Side-chain changes in a nanobody against a Streptomyces sigma factor

The target was a sigma-70 family RNA polymerase sigma factor from Streptomyces, or possibly one domain of it.

Target sequence: MADAHLSSRVLGDPPTDLSLTAQSQWNQISQHEKRFRGIIRGSGVGREYIEEVLSTARVNFYRHLRSNGPVSDSPIAYFTMVCKNASYDHLKGLAKKVESLVADSRSLLEDPERGLYIARSSADLVEDAEELQRGLKILKDAFTSHELTVWVLAEAYDLDSPTIAEHTGSTAGAVRQTLKRARDKLKHPKVKRKLFGYTLATD

Starting nanobody: QVQLVESGGGLVQAGGSLRLSCAASGFDIPGGRRAWYRQAPGKEREWVAAIRLFFGIIKYADSVKGRFTISRDNAKNTVYLQMNSLKPEDTAVYYCYVSSEGHYWGQGTQVTVSA

The site was mostly helical. On the target, a hydrophobic patch including Leu132, Leu136, Trp151, Leu195 and Phe196 lay near a loop around Asp124 to Glu127, the acidic Glu48 and Glu52, and the basic Arg183 and Lys187. Numbering is sequential along each chain and follows no antibody scheme. All structures and outcomes were computed, and none was confirmed by experiment.

Step 1. The predicted affinity conferred by changing binder Asp28 to Thr and Ile29 to Phe roughly equalled that of the starting design. In CDR1, Thr28 kept a backbone hydrogen bond to target Lys192 but lost the salt bridge to Lys187. Phe29 exchanged target Arg183 and Lys187 for Trp151 and Phe196, so gains and losses may have cancelled. Neither change was kept.

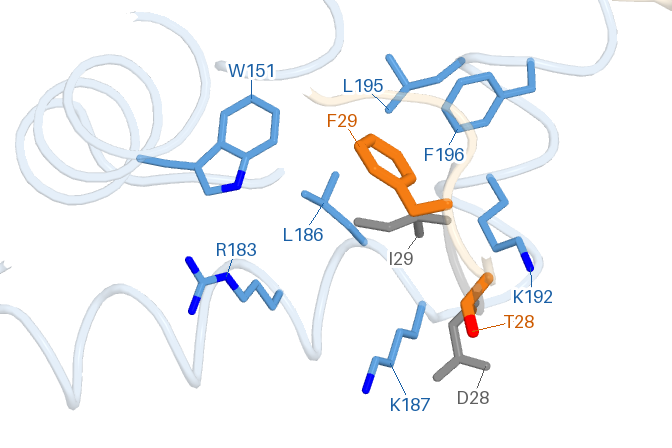
Asp28 to Thr and Ile29 to Phe near target Lys187 and Phe196, with old side chains gray, new ones orange and target residues blue. These views use one predicted model apiece and draw its polar contacts as dashes; the text counts only contacts that most of the models share.

Step 2. With binder Ile29 changed to Val and Phe54 to Asp, the starting design was about matched in predicted binding, and it was retained. Val29 traded target Arg183 for Phe196. In CDR2, Asp54 gave up target Leu186 and Phe196 and sat near the like-charged Glu155, but its hydrogen bond to Trp151 may have compensated.

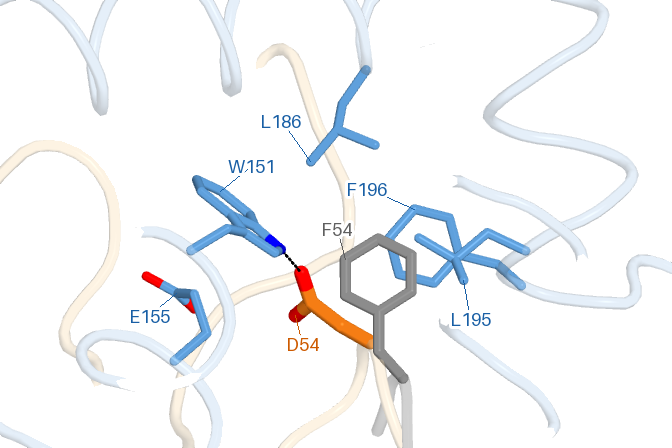
Phe54 to Asp beside target Trp151 and Glu155.

Step 3. Where binder Gly32 became Asp and Phe54 became Tyr, predicted affinity was essentially preserved. Tyr54 kept the hydrophobic partners of Phe54, as suits a similar ring. Asp32, in CDR1, pressed against target Glu155 despite their like charges. Neither change was carried forward.

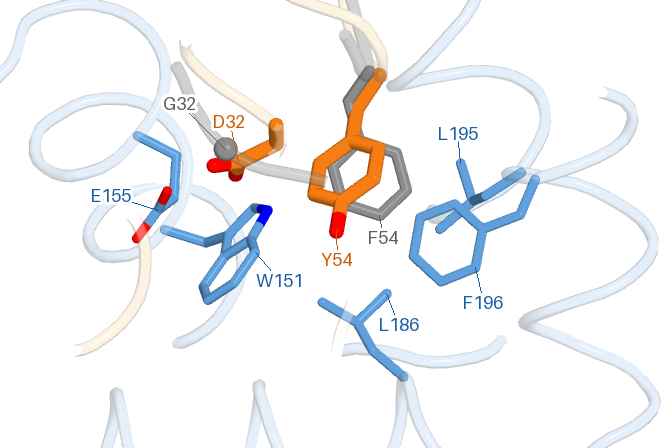
Gly32 to Asp and Phe54 to Tyr near target Glu155 and Trp151.

Step 4. Changing binder Ile57 to Asn and Ile58 to Trp yielded a design predicted to grip less firmly than the starting one, which stood. The isoleucines had held CDR2 against target Asp124 and the Leu125 backbone. Neither replacement made lasting contact, the pose moved, and bonds to target Glu127 disappeared, suggesting that pairing with this loop positioned the binder.

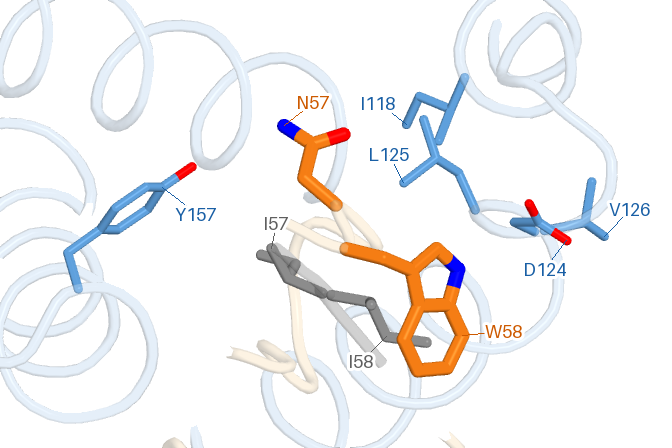
Ile57 to Asn and Ile58 to Trp beside target Asp124 and Leu125.

Step 5. With binder Phe55 changed to Leu and Lys59 to Arg, the design outperformed the starting one in predicted binding, and both changes were kept. The smaller Leu55 still touched target Leu132, Leu136 and Val152. Arg59 kept the salt bridge to target Glu52, added one to Asp124 and lay against Tyr49. Its broad guanidinium group may have suited this acidic surface, though neither change was tested alone.

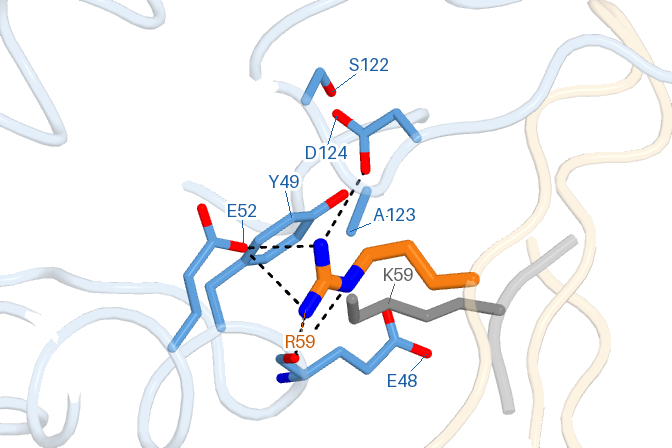
Lys59 to Arg among target Tyr49, Glu52 and Asp124.

Step 6. The modelled affinity conferred by changing binder Phe54 to Tyr and Ile57 to Leu was level with that of the best design so far, so neither was adopted. Tyr54 stayed against target Trp151, Leu195 and Phe196, while Leu57 moved from Ile118 and Asp124 to Val126. Binder Arg59 lost its bridge to target Asp124 without evident cost.

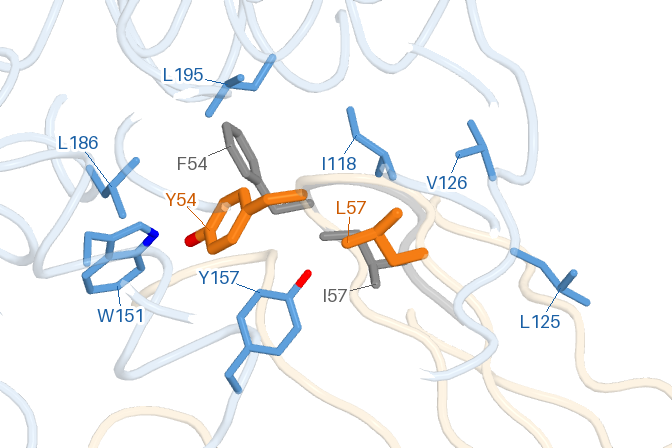
Phe54 to Tyr and Ile57 to Leu near target Trp151 and Val126.

Step 7. Once binder Phe27 became Leu and Gly56 became His, the best design so far was surpassed in predicted binding, and both changes were carried forward. Phe27, in CDR1, had only grazed target Leu200, and Leu27 had no stable partner. His56 retained the backbone pairing with target Glu127, added another hydrogen bond to it, and reached Glu131 and Leu132. It probably filled space that glycine had left empty.

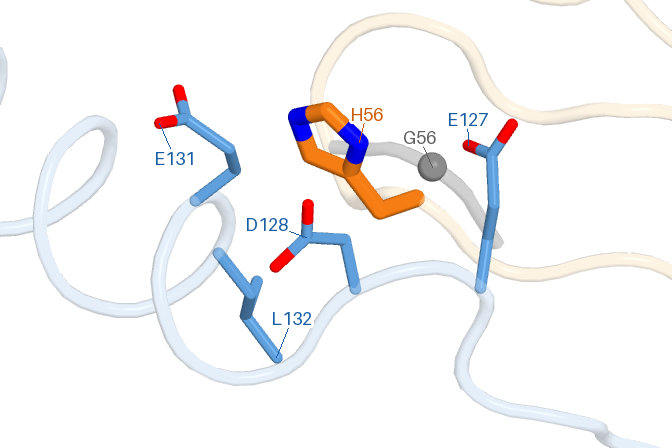
Gly56 to His beside target Glu127, Glu131 and Leu132.

Step 8. Where binder Asp28 became Thr and Ser99 became Met, predicted affinity climbed, and this became the best design so far. Thr28 exchanged contact with target Lys187 for a backbone hydrogen bond to Lys192. In CDR3, Met99 rested against target Glu155, which serine had only brushed. Nearby, binder Glu101 gained a backbone hydrogen bond to target Glu155 and a salt bridge to Lys187, so closer CDR3 engagement may explain the gain.

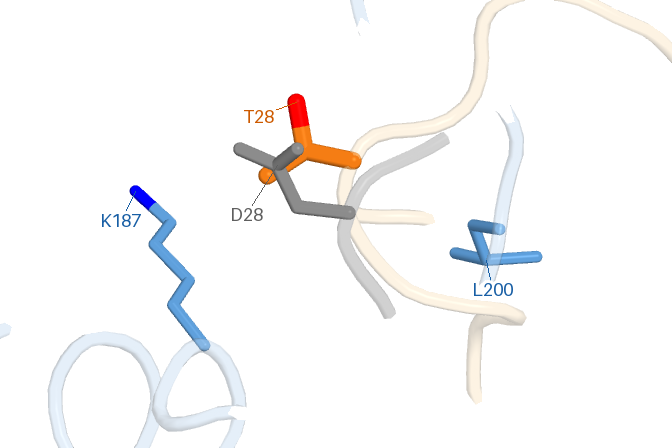
Asp28 to Thr near target Lys187 and Leu200.

Step 9. Changing binder Ile58 to Thr and Arg59 to Lys yielded a design predicted to hold far less firmly than the best so far, and both were dropped. Thr58 lost the backbone bond to target Leu125. Lys59 kept a salt bridge to target Glu52 but not those to Glu48 and Asp124. The pose shifted, consistent with a loosened CDR2 anchor.

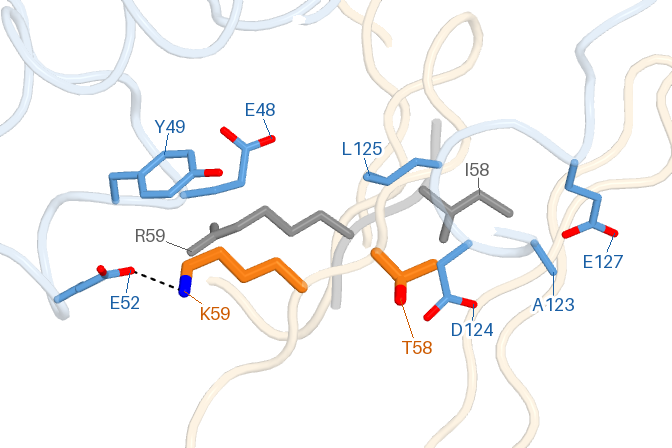
Ile58 to Thr and Arg59 to Lys near target Leu125, Glu48 and Glu52.

Step 10. With binder Leu55 changed to Val and His103 to Asn, the design greatly underperformed the best so far in predicted binding and was set aside. Valine was probably too short, since it only skimmed target Leu132 and Leu136. In CDR3, Asn103 lost just a faint contact with target Asp158.

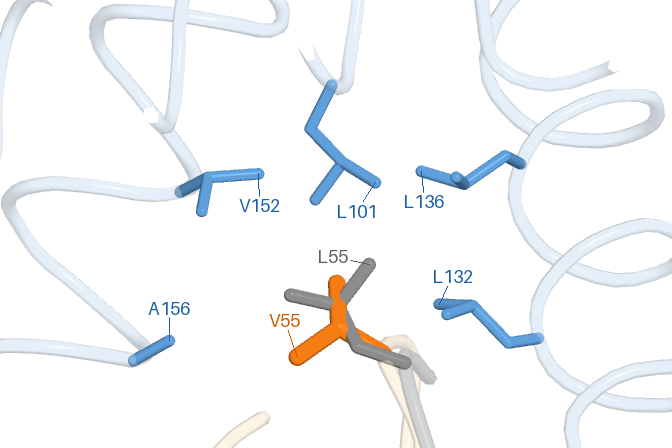
Leu55 to Val facing target Leu132 and Leu136.

Step 11. The predicted affinity conferred by changing binder Arg52 to Ser and Leu55 to Asp trailed far behind that of the best design so far, which stood. Ser52 lost arginine's salt bridge to target Glu48 and hydrogen bond to the Ala156 backbone. Asp55 left target Leu132 and Leu136, as might be expected of a charge facing hydrocarbon, and the binder shifted.

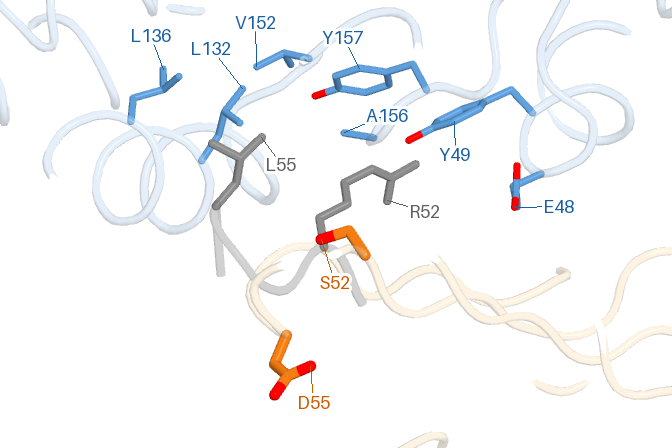
Arg52 to Ser and Leu55 to Asp near target Glu48, Ala156 and Leu132.

Step 12. With binder Pro30 changed to Ile and Arg59 to Lys, the best design so far remained much the stronger predicted binder. In CDR1, Ile30 kept target Phe196 and added Leu200, but lacked proline's rigidity. Lys59 again lost the bridges to target Glu48 and Asp124. Either change could have been responsible.

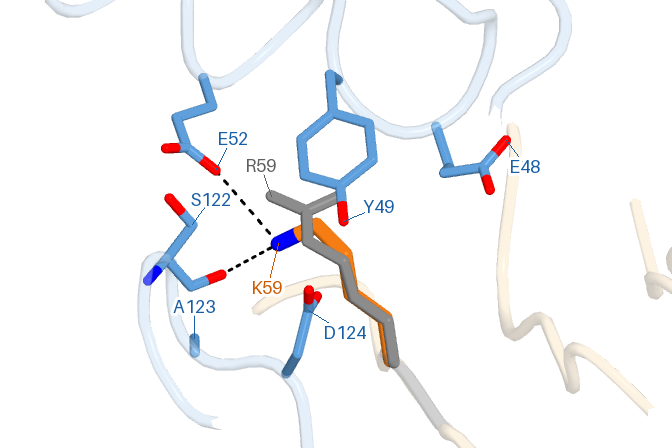
Arg59 to Lys among target Glu48, Glu52 and Asp124.

Step 13. Where binder Arg52 became Lys and Ile57 became Arg, predicted affinity fell sharply, and both changes were discarded. The complex could not be modelled reliably, so new contacts offered no explanation. Arg52 had linked target Glu48 to Ala156, and Ile57 had rested against Ile118 and Asp124.

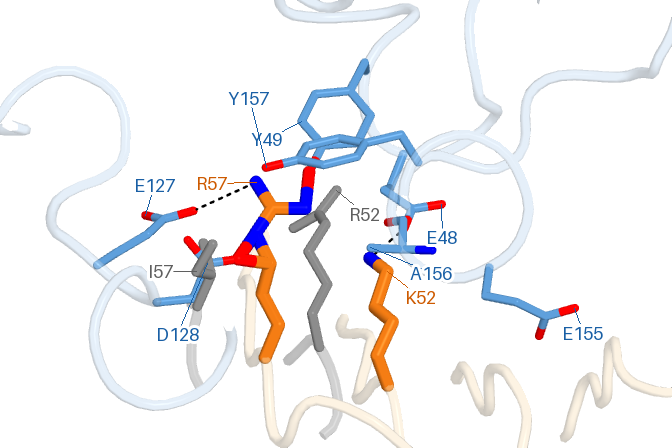
Arg52 to Lys and Ile57 to Arg near target Glu48, Ala156 and Glu127.

Step 14. Changing binder Pro30 to Ser and Ile51 to Leu yielded a much weaker predicted grip than that of the best design so far, and neither was kept. Ser30 moved from target Phe196 to Leu200, and binder Ile29 lost target Leu186, suggesting that proline had shaped CDR1. In CDR2, Leu51 remained marginal to target Glu127, like the isoleucine.

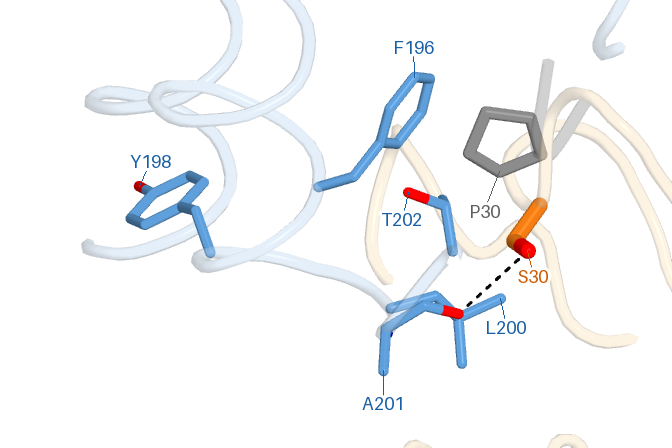
Pro30 to Ser near target Phe196 and Leu200.

Step 15. With binder Ile51 changed to Ala and Arg59 to Lys, the design underperformed the best so far in predicted binding and was dropped. Ala51 lost a slight contact with target Glu127. Lys59 bonded to the target Ser122 backbone but formed none of arginine's salt bridges, a plausible cause of the decline.

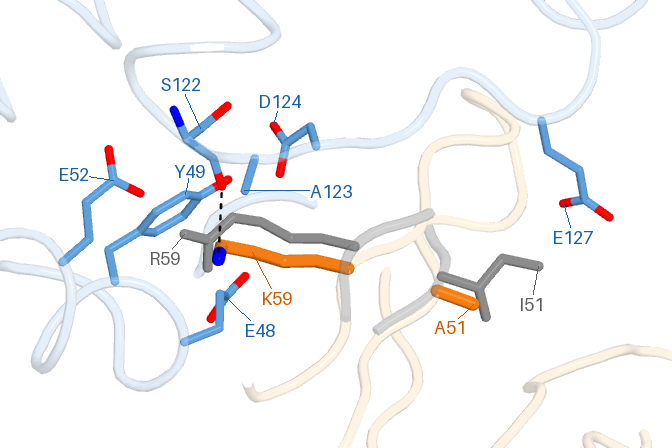
Ile51 to Ala and Arg59 to Lys near target Glu127, Ser122 and Glu52.

Step 16. The predicted affinity conferred by changing binder Ile29 to Val and Phe54 to Asp was far below that of the best design so far, which was retained. Val29 lost target Leu186, and Asp54 touched Trp151 and Phe196 without the hydrogen bond seen in step 2. The same pair had been neutral then, perhaps because the larger binder Phe55 still covered the hydrophobic patch.

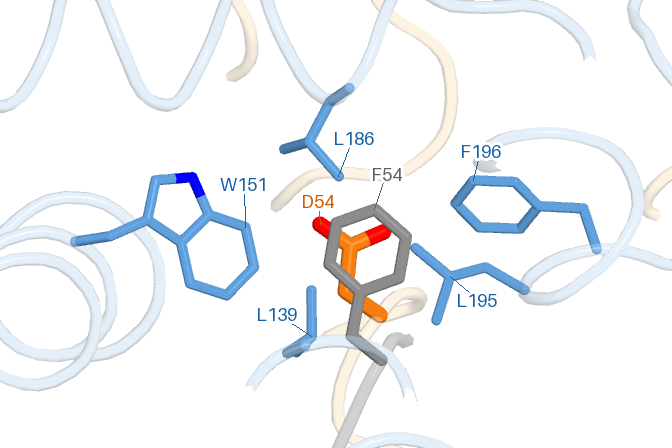
Phe54 to Asp among target Trp151, Leu195 and Phe196.

Step 17. With binder Pro30 changed to Leu and Gly32 to Ile, the best design so far stayed far ahead in predicted binding. Leu30 added target Lys192 and Leu195, and Ile32 pressed against Trp151 and Glu155. However, binder Ile29, His56 and Arg59 each lost an interaction, so the added bulk may have disturbed the wider fit.

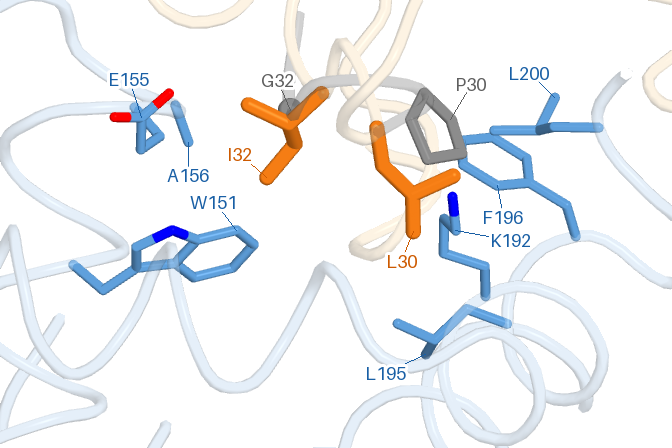
Pro30 to Leu and Gly32 to Ile near target Phe196, Trp151 and Glu155.

The best design overall came from step 8 and carried Leu27, Thr28, Leu55, His56, Arg59 and Met99. It was predicted to bind far better than the starting design, with moderate confidence in the modelled interface.

Final nanobody: QVQLVESGGGLVQAGGSLRLSCAASGLTIPGGRRAWYRQAPGKEREWVAAIRLFLHIIRYADSVKGRFTISRDNAKNTVYLQMNSLKPEDTAVYYCYVMSEGHYWGQGTQVTVSA

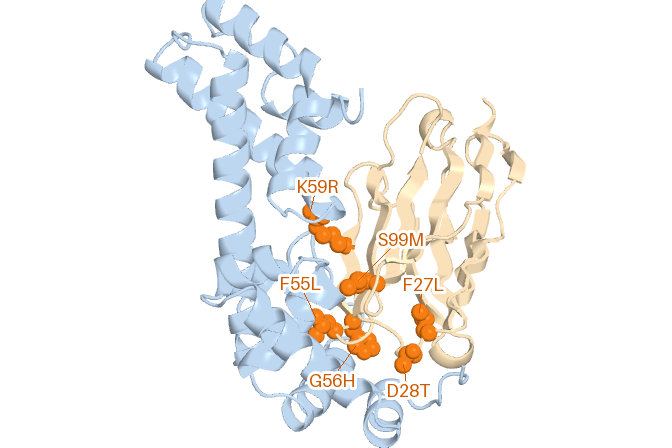
The final complex, with the target pale blue, the binder pale orange and side chains that differ from the start as orange spheres.

For this target, the predictions favored an interface centered on CDR2. They favored binder arginines at 52 and 59 facing target Glu48, Glu52 and Asp124, an aromatic ring at 54 against Trp151, and a hydrophobic residue of at least leucine's size at 55 against Leu132 and Leu136. Binder His56, a nonpolar residue at 57 and Ile58 suited the target loop from Asp124 to Glu127. At the edges, binder Pro30 met target Phe196, while Met99 and Glu101 engaged target Glu155 and Lys187.

The predictions disfavored designs that replaced binder Pro30, Arg52 or Ile58, restored lysine at 59, or placed a short or charged residue at 55. Aspartate at 54 was tolerated only in the starting background. Because changes were always paired, these preferences remained inferences rather than isolated effects.